User: This site on a bacterial CGGC domain-containing protein mixes nonpolar prolines and valines with charged side chains and exposed backbone. How can a nanobody cover the greasy parts while satisfying the polar ones?

The target sequence: MVKVGIIRCQQTEDTCPGTSCFVARDHGAAHFQPLGETSVVGFVSCGGCSGRRAVQRAQLLARKGAEVIMLSTCMVRGSYGGTMTCPYIGPMREAIERVTGLPIVNGTH

The starting nanobody: QVQLVESGGGLVQAGGSLRLSCAASGFTSNPKLMYWYRQAPGKEREWVAAIRTTIDHTEYADSVKGRFTISRDNAKNTVYLQMNSLKPEDTAVYYCYVSGYYDYWGQGTQVTVSA

Model: The starting design surrounds target P34 with Y35, W47, A50 and E59. Its CDR3 hydrogen-bonds to target R93, I104 and N106, while its K32 and R52 form salt bridges with target E97 and E67. Numbering is sequential along each chain, without an antibody scheme. All structures and outcomes here are computed predictions, untested by experiment.

User: S99W in the binder: keep or toss, binding-wise?

Model: Toss; predicted binding worsens. S99, in CDR3, hydrogen-bonds to target N106 and to the backbone of I104 and N106. With tryptophan, no reliable binding pose emerges. The large ring probably fits poorly so close to the target's strand.

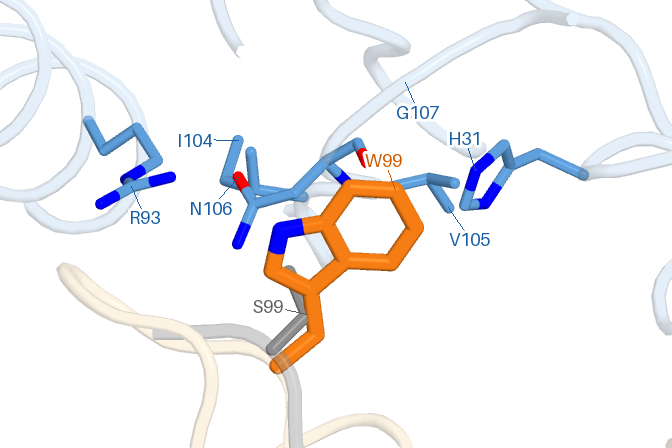
S99W overlaid on the earlier pose near target I104, V105 and N106, with the old side chain gray, the new one orange and target residues blue. The close-ups each come from a single predicted structure, whose polar contacts are dashed; a bond that most other predictions lack is treated as absent in the text.

User: Classify Y35E as affinity-enhancing, affinity-reducing or neutral.

Model: Affinity-reducing, by prediction. Binder Y35, in CDR1, rests against target P34, and the glutamate variant has no dependable pose. Aromatic rings pair well with proline, whereas a carboxylate is likely a poor cover for it.

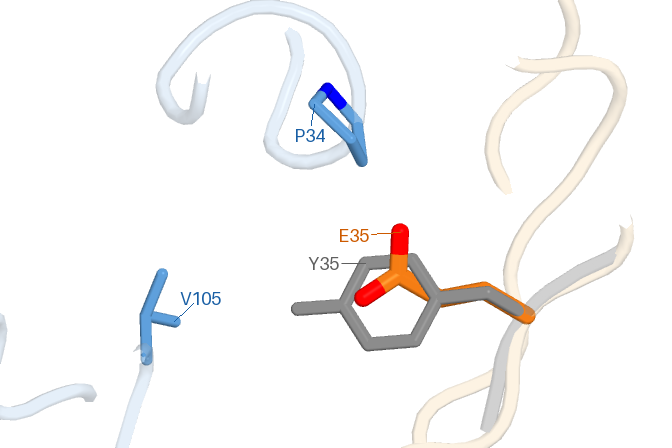
Y35E overlaid on the earlier pose, with target P34 and V105.

User: Does S99D+Y102R gain or lose affinity against the best design so far?

Model: It is predicted to lose affinity. These CDR3 replacements remove the binder's hydrogen-bonding serine and a tyrosine that only grazes target R93 and N106. The complex becomes too uncertain to read. Arginine might be repelled by target R93, but this round cannot separate the two replacements.

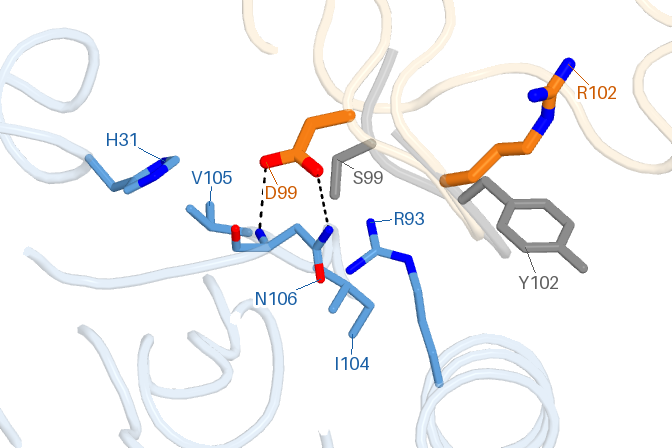
S99D+Y102R with target R93, I104, V105 and N106.

User: What is the expected affinity change for L33K+G100E?

Model: A predicted decrease. Binder L33, in CDR1, brushes target L35, P103 and V105, while binder G100, in CDR3, hydrogen-bonds through its backbone to target R93 and N106. The variant finds no convincing pose. Lysine may be unwelcome among nonpolar neighbors, or the loop may need glycine's flexibility.

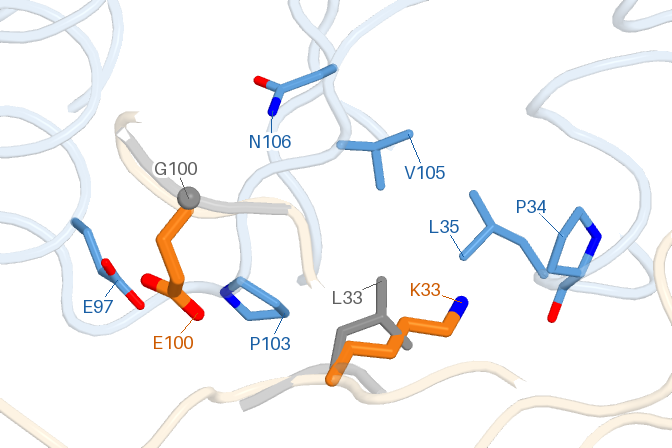
L33K+G100E overlaid on the earlier pose, with target L35, E97, P103, V105 and N106.

User: For Y35F, which way does binding move?

Model: Downward, in the prediction. Phenylalanine keeps the ring that lies against target P34, yet the binder can no longer be placed with confidence. Only a hydroxyl is gone, and it shows no hydrogen bond to the target, so the contacts don't explain this loss.

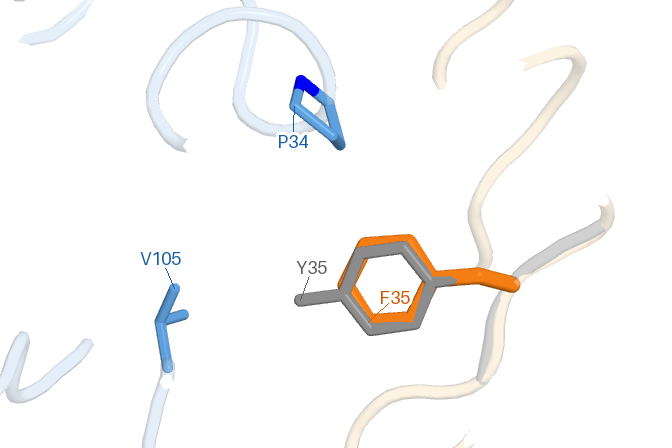
Y35F overlaid on the earlier pose, with target P34 and V105.

User: Can you tell me whether E59I+Y101W damages the interface?

Model: Yes, predicted binding suffers. Binder E59, in CDR2, lies along target P34, L35 and G36. Binder Y101, in CDR3, covers target G90 and P91, and its backbone hydrogen-bonds to target R93. No trustworthy pose remains. Either isoleucine's branching or tryptophan's bulk could spoil the fit.

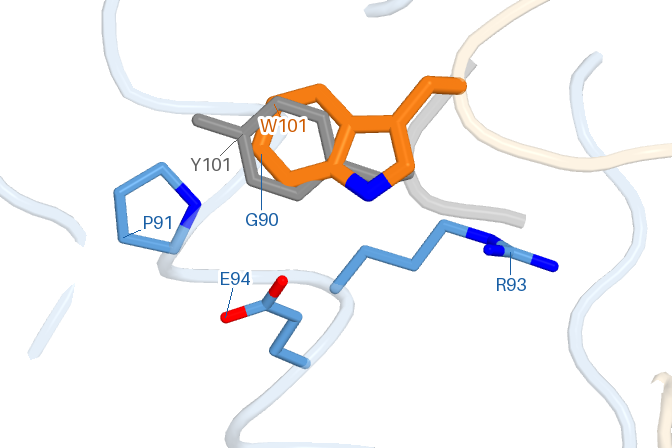
Y101W with target G90, P91, R93 and E94.

User: Y102P+D103R: keep or toss?

Model: Toss; binding is expected to weaken. In CDR3, binder Y102 makes little contact, but binder D103 hydrogen-bonds to target N106. The variant's placement is unreliable. Proline may distort the loop, or arginine may be repelled by nearby target R77.

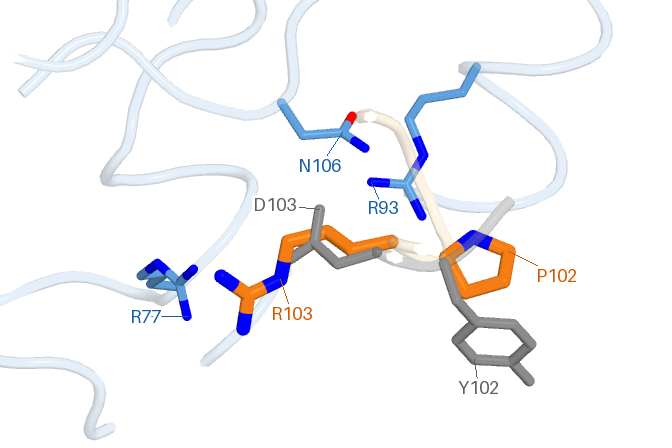
Y102P+D103R overlaid on the earlier pose, with target R77, R93 and N106.

User: How would you classify H57K+S99E?

Model: As affinity-reducing in the predictions. Binder H57, in CDR2, only skims target V2 and L35, whereas binder S99 makes several hydrogen bonds. With no clear pose to inspect, I suspect glutamate is too long for the serine's place, though this pair alone cannot show it.

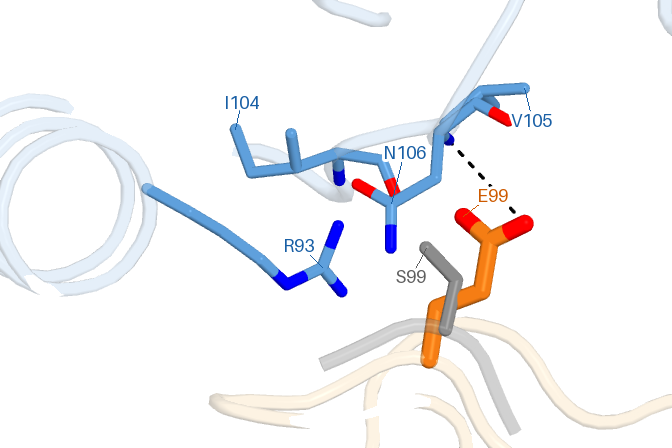
S99E with target R93, I104, V105 and N106.

User: Does S99T gain or lose affinity?

Model: It loses predicted affinity. Threonine keeps a hydroxyl that could in principle bond to target I104 and N106, but the pose becomes uncertain. Its extra methyl group may crowd the strand or turn that hydroxyl away.

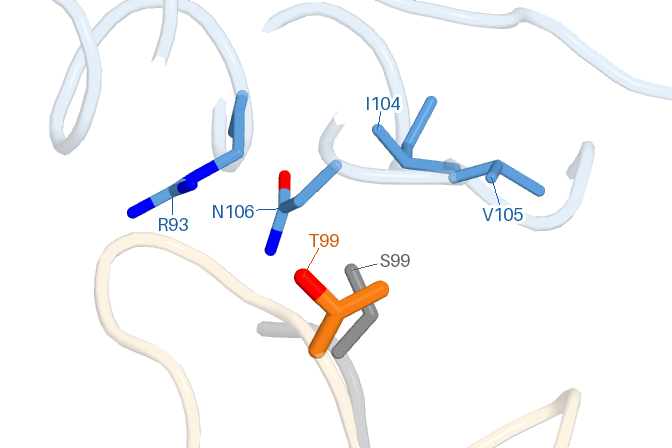
S99T overlaid on the earlier pose, with target R93, I104, V105 and N106.

User: What change should I expect from Y97D?

Model: A decrease in computed affinity. Binder Y97, at the base of CDR3, hardly reaches target N106, yet aspartate leaves no credible pose. So little contact doesn't account for that; perhaps the ring supports the binder's own loop.

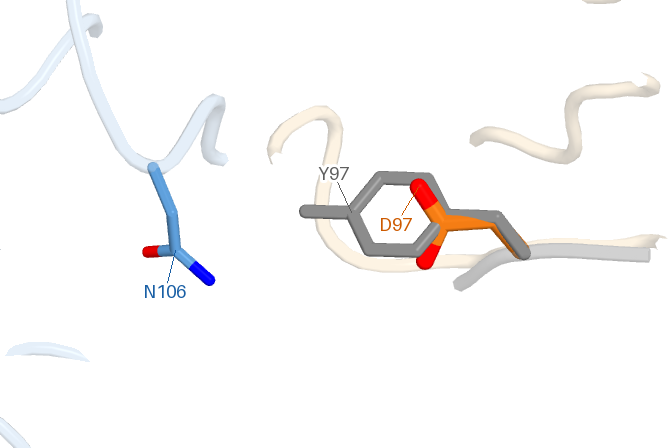
Y97D overlaid on the earlier pose, with target N106.

User: In which direction does H57K+Y102T move binding?

Model: Upward: predicted binding improves, and this becomes the best design so far. Binder K57 has no lasting contact where histidine skimmed target V2 and L35. Binder T102 still grazes target N106 but no longer R93. No new bond explains the gain, and neither replacement can claim it alone. H57K's presence here does point suspicion at S99E in the earlier pairing.

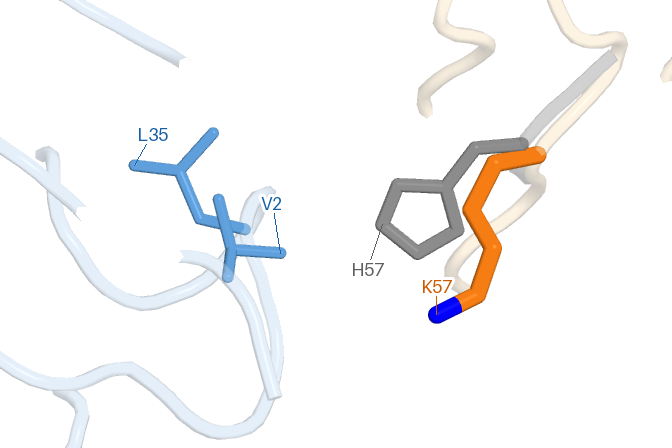
H57K with target V2 and L35.

User: Does adding S29F harm the interface?

Model: Yes, binding is predicted to suffer against the new best design. Binder S29, near the start of CDR1, lightly touches target E97. Phenylalanine brushes target R93 and E97 without settling on either, so in this setting it may expose a greasy ring for little return.

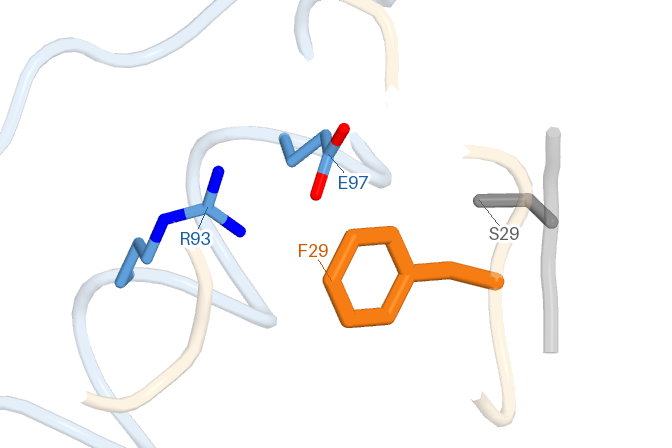
S29F with target R93 and E97.

User: Keep or toss R52I?

Model: Keep; modelled binding improves, and it joins H57K+Y102T. In the best design so far, binder R52 has already lost its starting salt bridge and only skims target V2, E67 and V68. Isoleucine packs against target V2. Elsewhere in CDR2, binder K57 now meets target V2 and binder I55 meets target E67, although binder E59 leaves target L35. A compact nonpolar side chain seems to let this loop settle closer.

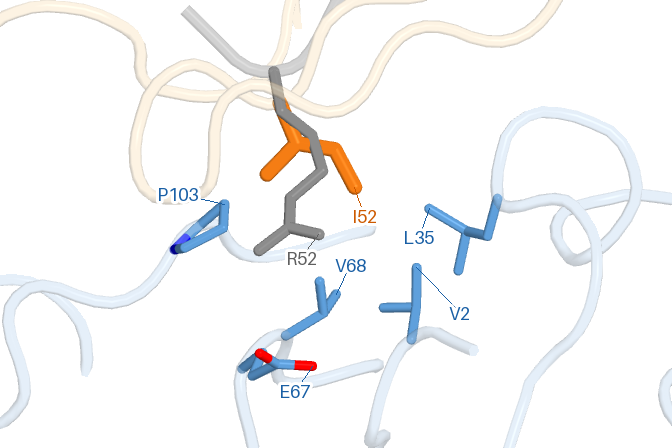
R52I with target V2, L35, E67, V68 and P103.

User: Is S99T+D103A affinity-enhancing, affinity-reducing or neutral?

Model: It is predicted to be affinity-reducing. Binder S99 by now bonds to target R93 as well as I104 and N106. Threonine retains the bonds to R93 and I104 but loses those to N106. Alanine gives up binder D103's light contact with target R77 and N106, and binder K32 loses its salt bridge to target E97. The weaker hold on N106 is a plausible cause, consistent with S99T's loss alone.

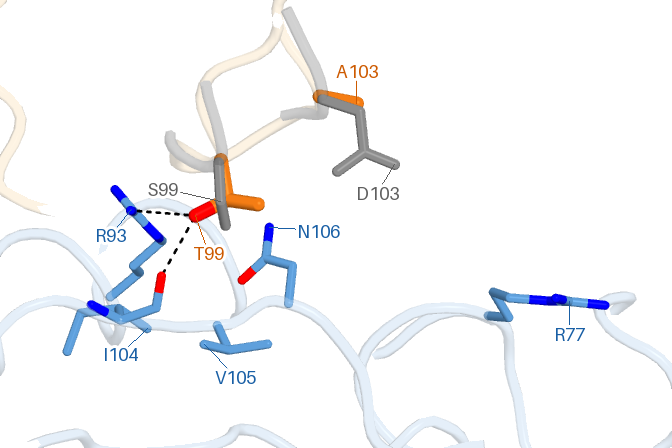
S99T+D103A with target R77, R93, I104, V105 and N106.

User: Does S29F+S99D gain or lose affinity?

Model: It gains predicted affinity, and both replacements are carried forward. Binder F29 trades serine's hydrogen bond to target E97 for packing against E97 and R98, whose side chains have nonpolar stretches. Binder D99 keeps its backbone bond to target R93 and a bond to the backbone of N106. It makes fewer hydrogen bonds than serine, but packs against target V105 and N106. Binder I55 also reaches target V2, while the salt bridge from binder K32 disappears.

S29F lost alone and S99D lost with Y102R, both in earlier designs. Their value may depend on each other or on the intervening replacements.

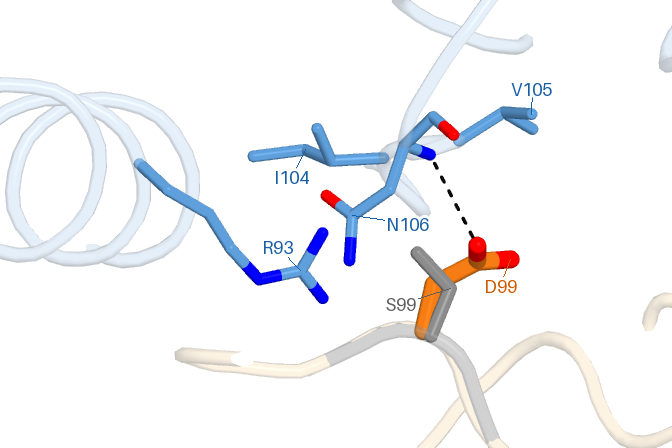
S99D with target R93, I104, V105 and N106.

User: What affinity change is expected for E59R+G100R?

Model: A large predicted decrease. Binder R59 keeps glutamate's contacts with target P34 and G36 and adds L35. Binder R100 forms a salt bridge with target E97, but glycine's backbone bonds to target R93 and N106 vanish. Binder F29 also leaves target E97, and binder I55 leaves target V2. The new ion pair apparently cannot repay those losses, though the cost can't be assigned to one arginine.

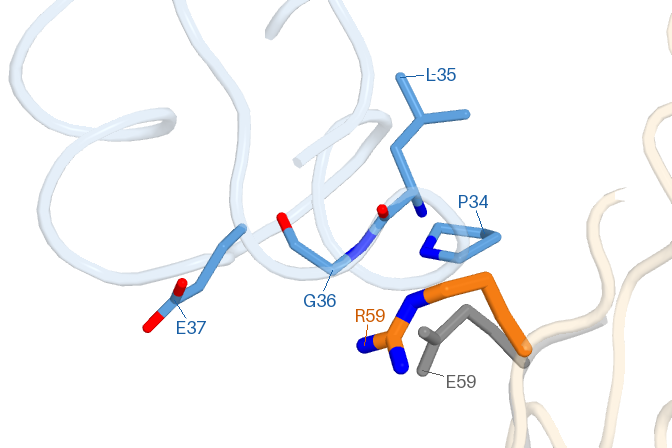
E59R with target P34, L35, G36 and E37.

User: Which way does binding go with Y35L+T54D?

Model: Sharply downward, as predicted, with no reliable pose. Leucine removes the binder's ring from target P34. Aspartate replaces binder T54, in CDR2, which just brushes target G101 and P103, and brings charge to a nonpolar spot. Either could hurt, but the result fits the earlier losses on replacing binder Y35.

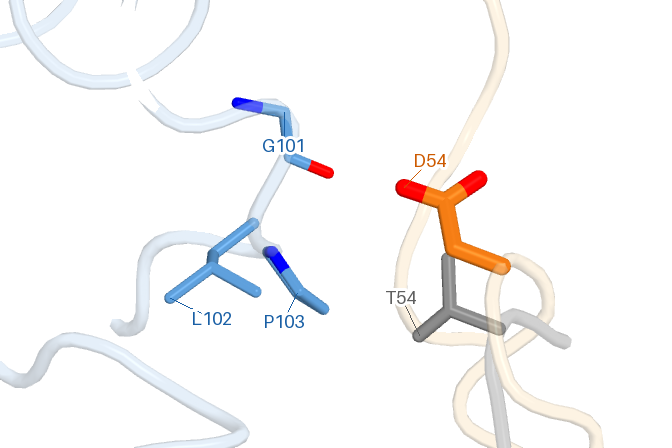
T54D with target G101, L102 and P103.

User: Which design is best overall, and what does this target want?

Model: The best carries S29F+R52I+H57K+S99D+Y102T. It is predicted to bind far better than the start, with a confidently modelled interface.

Its sequence: QVQLVESGGGLVQAGGSLRLSCAASGFTFNPKLMYWYRQAPGKEREWVAAIITTIDKTEYADSVKGRFTISRDNAKNTVYLQMNSLKPEDTAVYYCYVDGYTDYWGQGTQVTVSA

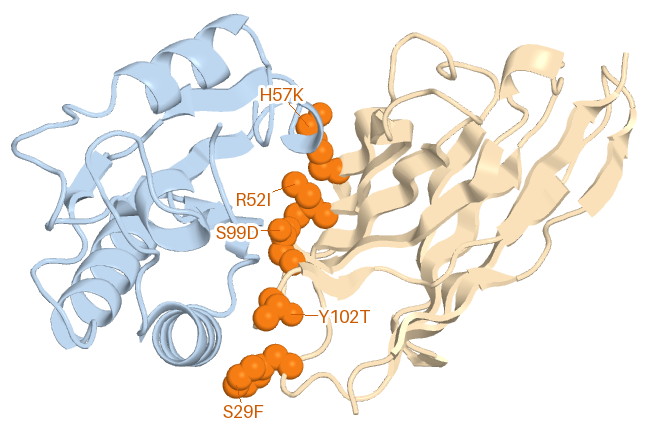
The whole final complex, with the target pale blue, the binder pale orange and side chains that differ from the start as orange spheres.

The predictions favor enclosing target P34 with binder Y35, W47, A50 and E59, keeping tyrosine specifically at 35. Near target V2, they favor nonpolar isoleucine at binder position 52, joined by I55 and K57. Binder K32 and L33 cover target P103, and F29 rests on target E97 and R98, though that ring is favored only in the design that also has D99.

In CDR3, they favor a short polar side chain at 99, serine or, in the final setting, aspartate. They also favor retaining G100 for its backbone bonds to target R93 and N106, and the binder's Y101 over target G90, P91 and E94. Binder D103 supplies an acid for a salt bridge to target R77 and a hydrogen bond to N106.

They disfavor tryptophan or threonine at binder 99 and aspartate at binder 97. With less certainty, since these come in pairs, they disfavor glutamate at 99 and long charged side chains at 100. Overall, close packing and intact backbone hydrogen bonds appear to matter more here than added salt bridges.